A Helical Minibinder Against a Thioredoxin Family Protein

The target is a thioredoxin family protein from Flavobacteriales, and the sequence used here may be a single domain of it.

Target sequence: MKKYWEKGISFEEYFKKIEEIVNKDEEKLTPAEKEMLEYYKLGAQRMSRMMKVYKPDEEQVKTLENKNFKGKILIISEGWCGDAGQTVPAVSLFFEGRNEVKIVYRDENPDLIDQFLTNGTRSIPIVVLLDENDGVIAHWGPRPAYGTELLKKYKADPENYPKEQFYNDLQVYYAKNRGYDVITEILDLI

The starting binder has 64 residues and meets the target with two helices.

Starting sequence: DDDDDDDFKRLKFFFQQLLNFIIELIDIFGDDNDELFEAVISIHQIFMRDFNEFRKMKKKKKKQ

Structure prediction before any mutation:
Amino acid sequence: MKKYWEKGISFEEYFKKIEEIVNKDEEKLTPAEKEMLEYYKLGAQRMSRMMKVYKPDEEQVKTLENKNFKGKILIISEGWCGDAGQTVPAVSLFFEGRNEVKIVYRDENPDLIDQFLTNGTRSIPIVVLLDENDGVIAHWGPRPAYGTELLKKYKADPENYPKEQFYNDLQVYYAKNRGYDVITEILDLI
Amino acid sequence: DDDDDDDFKRLKFFFQQLLNFIIELIDIFGDDNDELFEAVISIHQIFMRDFNEFRKMKKKKKKQ
Repeated sequence: MKKYWEKGISFEEYFKKIEEIVNKDEEKLTPAEKEMLEYYKLGAQRMSRMMKVYKPDEEQVKTLENKNFKGKILIISEGWCGDAGQTVPAVSLFFEGRNEVKIVYRDENPDLIDQFLTNGTRSIPIVVLLDENDGVIAHWGPRPAYGTELLKKYKADPENYPKEQFYNDLQVYYAKNRGYDVITEILDLI
Repeated sequence: DDDDDDDFKRLKFFFQQLLNFIIELIDIFGDDNDELFEAVISIHQIFMRDFNEFRKMKKKKKKQ
């Protein structure tokens, strides 16, 4: 894990790089690049909102303090991912001033994400909990339990609960929950 | 779906952008107002349902 930790960037740098992508001149982009740009734009808006509205829950902060966690947080993510746009800011802001958080890109680190597959897929975001010596304690992701139930609903009946309805409901849930469930589930792994 | 035409892709992104905008408005005017949140989100979800039904009908026509 040490080599991936050393490559990691801060949340501030992660968000800055997404802003740089979003501000590209669209006239020079191919149709495929324009489609990817739209995913980055959605993500940037969602992260920007979370940065304005997120406040660490006082009881969750007390829970972290009582656990006396000395480790570090390594997030595997990409700026175009819809789940990551909500989870990455929540995790980063919750641990700010408490435990160090770094972010690595999934597509630059296939050998890393392959250690944390979700039902055989390279799903993101993945939050890897490290001890002080870069040992893996646990991992979390890509979604809290409620989001996983929405995915199961889509997969069980995509004709009557299609992909776009799943994505919409997931984003509504994230907007209301503001990372509370994500942090609860991560704290349960410490 | 990869088979969607450009109009469906544009409308797909429009609904997600609209959702983002609605959420940010609710943050400003009714952050603690769950009734406002549920009312406005319910309207958006009706549009999403109708969008998905229209997409299904268009896919049936393509197969015929």

The site is mostly helical. One stretch of the target runs from Glu35 to Val53 and includes Leu42, Arg46 and Arg49. Another runs from Glu159 to Arg178 and includes Glu164, Asn168 and Val172. All structures and binding outcomes here are computational estimates, and none has been measured. Each variant is made from the running best, initially the starting design, and is compared with it.

1. The first swap is M48L, and predicted affinity is maintained. In the binder's second helix, Met48 rests against the target's Glu164 and Asn168. The branched leucine keeps Asn168 and exchanges Glu164 for Gln165, so either nonpolar side chain seems able to cover this patch. The starting design remains the running best.

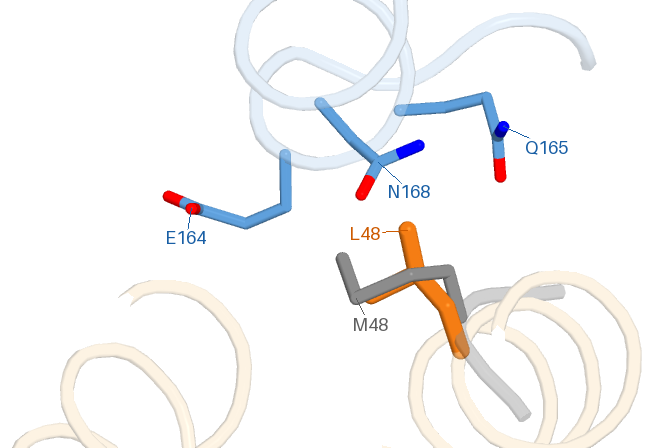
M48L beside the target's Glu164, Gln165 and Asn168, with the old side chain gray, the new one orange and target residues blue. Only one of the repeated predictions is pictured each time, with dashes for its possible hydrogen bonds; a bond that most other predictions lack is treated as absent in the text.

2. The modelled interaction between the target and the I41F variant is essentially unaffected. Ile41, in the second helix, lies on the target's Val172, and the larger phenylalanine also reaches the target's Lys176. The binder's nearby Phe37 loses its hold on Val172, however, which suggests that packing is redistributed with little net gain. Ile41 stays.

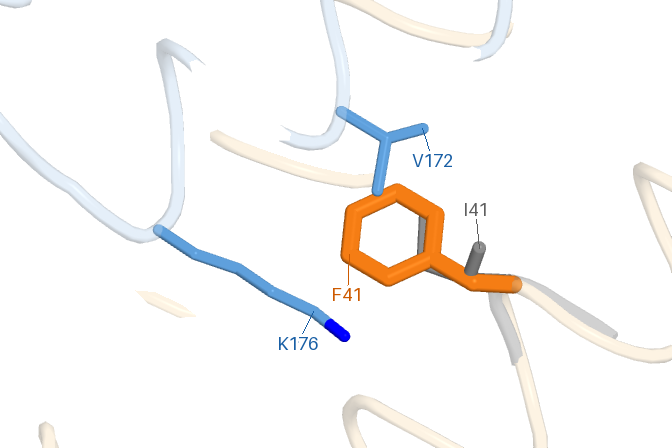
I41F with the target's Val172 and Lys176.

3. In this binder, F51Y is predicted to leave binding much as it was. Phe51, in the second helix, only grazes the target's Glu164, and tyrosine makes no lasting contact. The added hydroxyl appears to find no partner across the interface, and the swap is not kept.

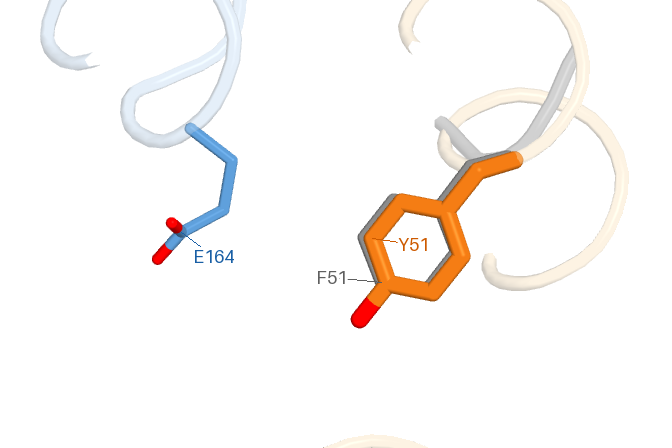
F51Y near the target's Glu164.

4. With D27W, predicted affinity falls sharply. Asp27, late in the binder's first helix, forms salt bridges with the target's Arg49 and Arg178. Tryptophan removes the negative charge and puts a bulky ring in its place, a likely mismatch for this basic spot. The variant cannot be placed on the target with confidence, so its contacts are unknown. Asp27 is retained.

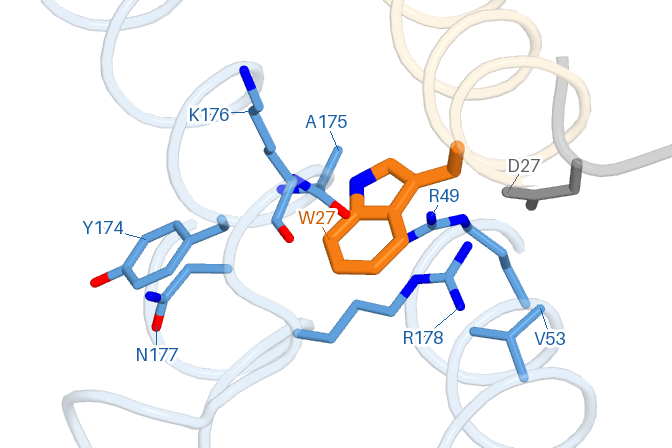
D27W, overlaid on the earlier design's pose, among target residues including Arg49, Val53 and Arg178.

5. The predicted interaction between the target and the D27E/F37R variant suffers severely. Again no reliable bound arrangement emerges. Glutamate preserves the charge that Asp27 offers the target's arginines but carries it farther out. In the second helix, arginine replaces a ring lying on the target's Val172 and Lys176, potentially bringing like charges together. Either swap could be responsible, and neither is kept.

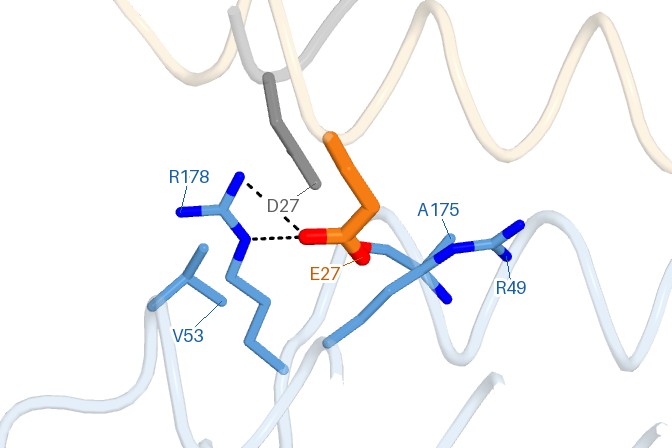
D27E with the target's Arg49, Val53, Ala175 and Arg178.

6. In this binder, H44S/F51L is predicted to boost binding. Both positions lie in the second helix. The small serine preserves the hydrogen bond that His44 makes to the target's Asn168, while Leu51 has no persistent target contact. Elsewhere, the binder's Gln16 gains a hydrogen bond to Asn168, and its Gln17 and Asp27 settle against the target's Leu42 and Val53, respectively, although its Asp31 loses a salt bridge to the target's Arg178. Smaller side chains may let the helices seat better, but the credit cannot be divided between the swaps. This variant becomes the running best.

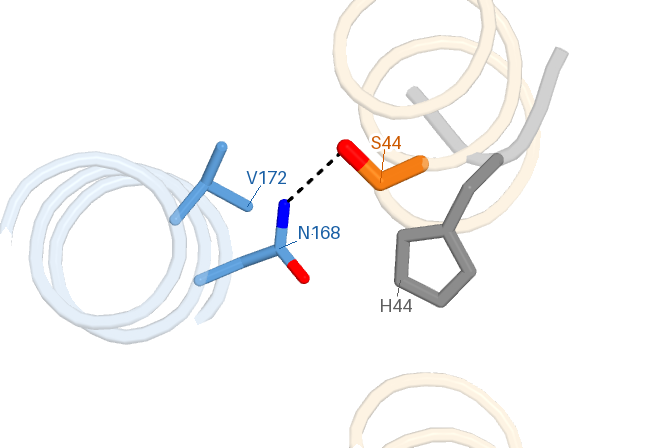
H44S with the target's Asn168 and Val172.

7. Next comes N20L/F37L, and computed affinity drops steeply. Asn20, in the binder's first helix, hydrogen-bonds to the target's Gln45 and Arg46. Leucine still lies against them but cannot make those bonds. Phe37 now rests on the target's Ala175 and Lys176, whereas Leu37 merely brushes Ala175 and Arg178. Polar pairing and packing are lost together, so the cost of each is unresolved. Both swaps are dropped.

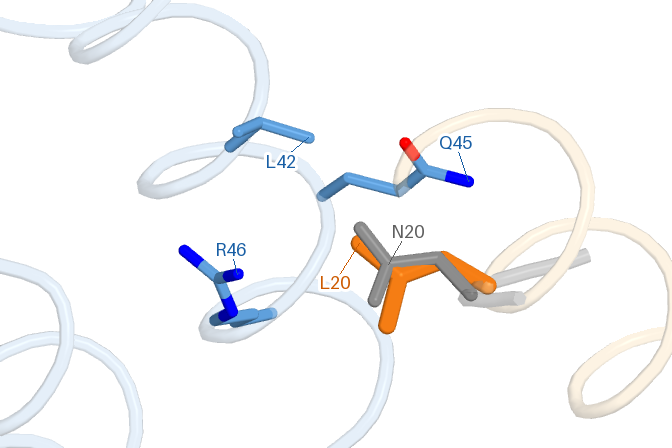
N20L with the target's Leu42, Gln45 and Arg46.

8. The interaction between the target and the F21I variant is predicted to be largely unaffected. In the first helix, phenylalanine and isoleucine alike make only glancing contact with the target's Gln45. The ring appears to contribute little at this edge, and the running best is unchanged.

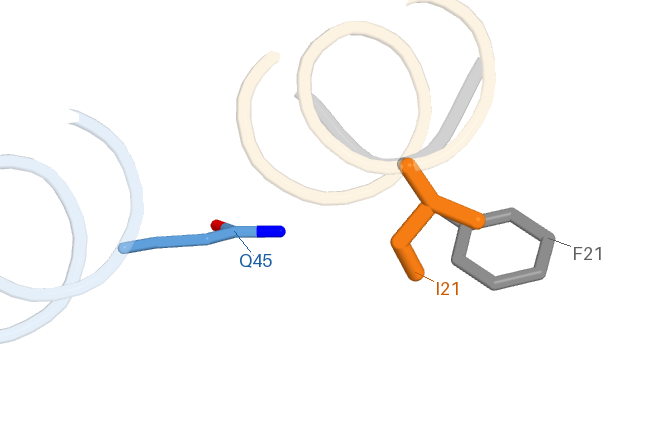
F21I near the target's Gln45.

9. In this binder, I23F boosts predicted binding. Ile23, in the first helix, lies against the target's Arg49 and Ala175, and phenylalanine keeps these neighbors while extending to Val172. The broad ring plausibly fills more of the space between the two stretches of the site, where small nonpolar residues adjoin the arginine's hydrocarbon stem. The binder's Lys12 also gains a salt bridge to the target's Glu164. I23F joins the running best.

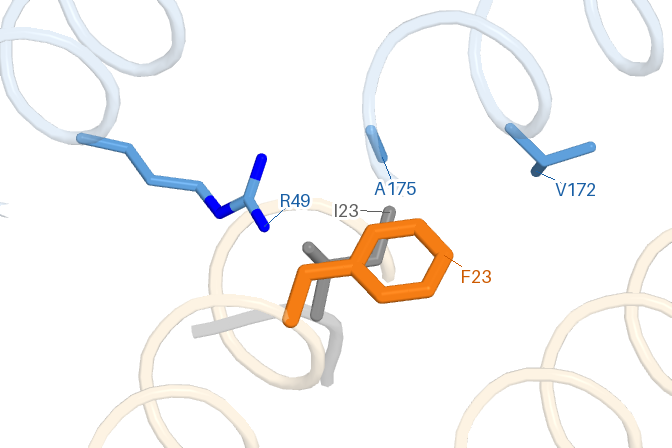
I23F with the target's Arg49, Val172 and Ala175.

10. The swap F15S lowers predicted affinity. Phe15, in the first helix, hardly meets the target's Asn168, and serine has no stable contact, so direct packing does not explain the decline. The ring may support the binder's own structure or position its neighbors. Consistent with this, the new salt bridge from the binder's Lys12 disappears. Phe15 stays.

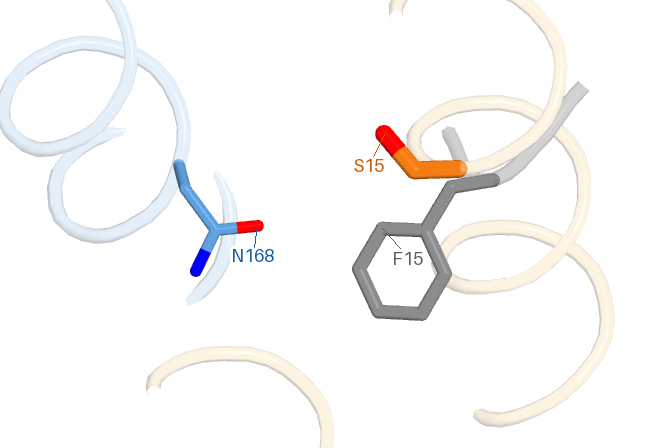
F15S near the target's Asn168.

11. The computed interaction between the target and the Q16E variant is about the same. Gln16, in the first helix, lies on the target's Leu42 and hydrogen-bonds to Arg46 and Asn168. The similarly shaped glutamate retains only the packing. New salt bridges, from the binder's Arg10 and Arg55 to the target's Glu38 and Glu164 respectively, may offset the loss. The swap is not carried forward.

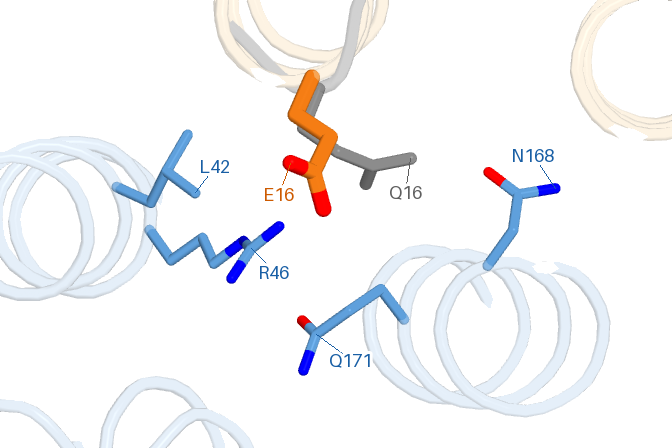
Q16E with the target's Leu42, Arg46, Asn168 and Gln171.

12. In this binder, N52K is expected to reduce binding. Asn52, in the second helix, sits against Pro162 in a target loop. The longer lysine gives up that contact and only skims the target's Glu159, forming no salt bridge. The binder's Glu38 also loses its pairing with the target's Lys176. A compact side chain seems to fit this loop better, and Asn52 is retained.

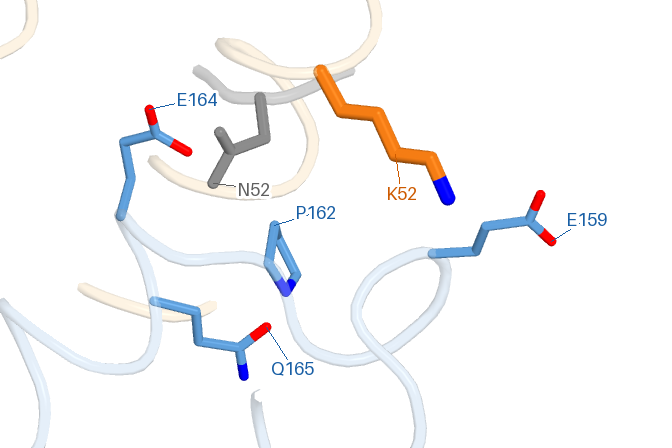
N52K with the target's Glu159, Pro162, Glu164 and Gln165.

13. With Q17K/F21E, both in the first helix, predicted affinity holds steady. Lysine turns the hydrogen bond from Gln17 to the target's Glu38 into a salt bridge, but it also approaches the target's positively charged Lys41. Attraction and repulsion may roughly cancel. Glu21, like the ring before it, scarcely reaches the target's Gln45. Neither swap is adopted.

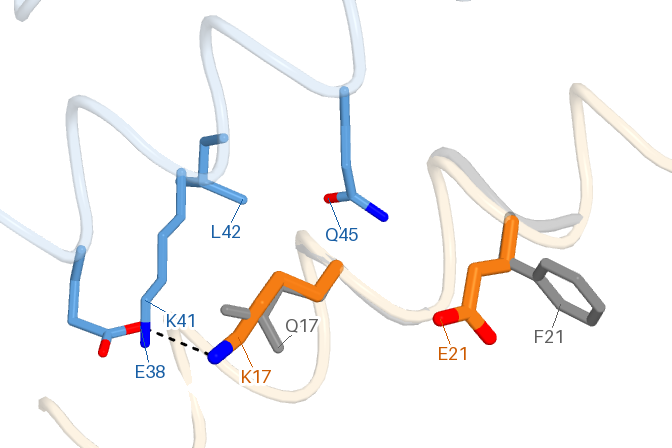
Q17K/F21E with the target's Glu38, Lys41, Leu42 and Gln45.

14. The modelled interaction between the target and the R49K variant shows little change. The binder's own Arg49, in the second helix, has a backbone hydrogen bond with the target's Gln165. Lysine preserves both that bond and the positive charge, which probably explains the tolerance. The running best keeps its arginine.

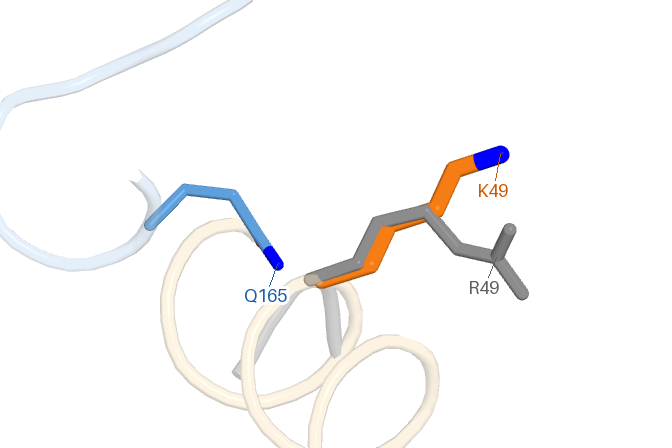
The binder's R49K beside the target's Gln165.

15. In this binder, K12F is predicted to strengthen binding. Lys12, in the first helix, hydrogen-bonds to the target's Tyr39 and forms a salt bridge with Glu164. Phenylalanine gives up these polar links but still lies against Glu164 and now meets the target's Tyr167. The binder's Gln16 also reaches Tyr167, and its Arg55 takes over the pairing with Glu164. Covering an aromatic surface appears to be worth more here than the lysine's bonds, especially with another partner available for the acid. This variant becomes the running best.

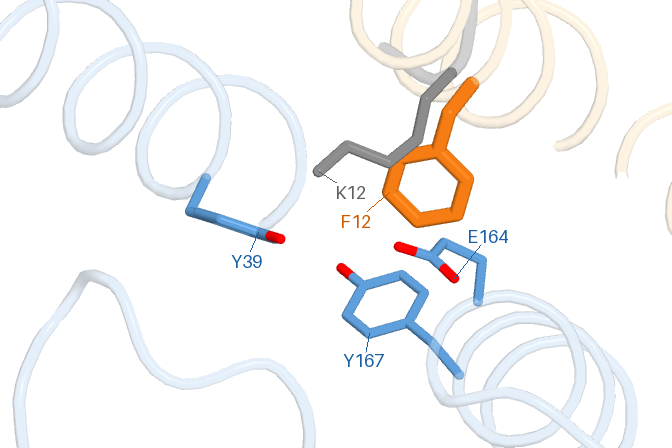
K12F with the target's Tyr39, Glu164 and Tyr167.

16. When Q17K is made alone, predicted affinity is maintained. As before, the lysine pairs with the target's Glu38 and comes close to its Lys41, while packing on Leu42 and the backbone hydrogen bond with Gln45 persist. This supports the inference that a positive charge gains little between oppositely charged neighbors. Gln17 stays.

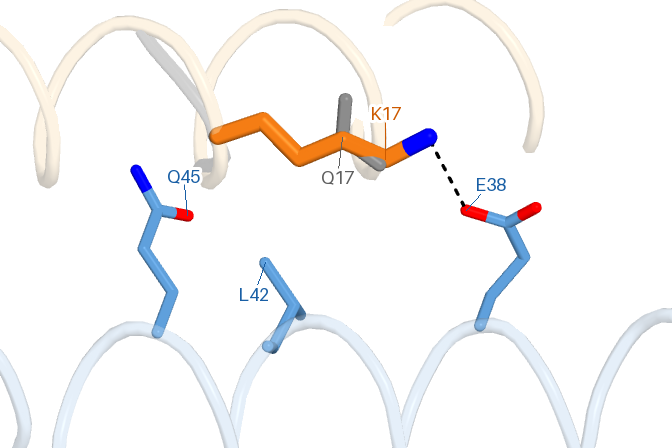
Q17K with the target's Glu38, Leu42 and Gln45.

17. The predicted interaction between the target and the K9E variant is nearly unaffected. Lys9, early in the first helix, forms a salt bridge with the target's Glu35, and glutamate leaves like charges close together instead. The contacts alone do not explain this tolerance, though water may screen charges at the rim of the site. The swap is not kept.

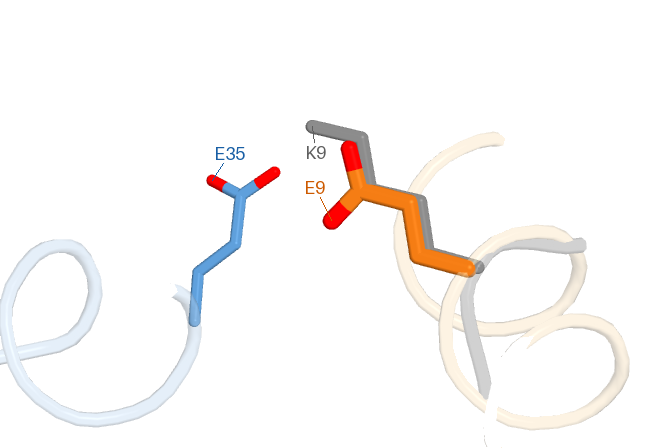
K9E beside the target's Glu35.

The best design overall comes from variant 15 and carries K12F/I23F/H44S/F51L. Its predicted binding is far better than that of the starting design, and its interface is modelled with confidence.

Final sequence: DDDDDDDFKRLFFFFQQLLNFIFELIDIFGDDNDELFEAVISISQIFMRDLNEFRKMKKKKKKQ

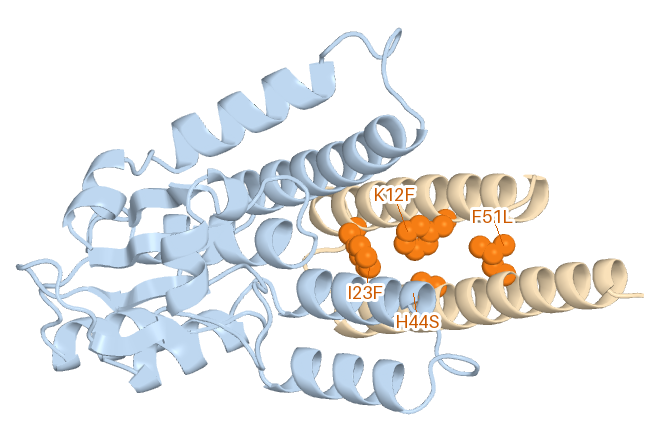
The final complex, with the target pale blue, the binder pale orange and side chains that differ from the start shown as orange spheres.

For this target, the predictions favor aromatic side chains at binder position 12, against the target's Tyr167, and at position 23, against its Arg49, Val172 and Ala175. The binder's Phe13 covers the target's Tyr39 and Leu42, although it is never varied. Binder positions 41 and 48 accept the alternative nonpolar residues tried, and Ser44 with Leu51 is favored as a pair.

The predictions also favor keeping the binder's Asp27 facing the target's Arg49 and Arg178, its Asn20 bonded to Gln45 and Arg46, and its Phe37 on Lys176, though the evidence for the last two comes only from combined swaps. They argue against a bulky neutral ring at binder position 27, lysine at 52 and serine in place of Phe15, despite that ring's slight contact. The charge changes tried at binder positions 9, 16, 17 and 21 bring little predicted benefit, so the better prospect appears to be fuller nonpolar packing with the central polar contacts left intact.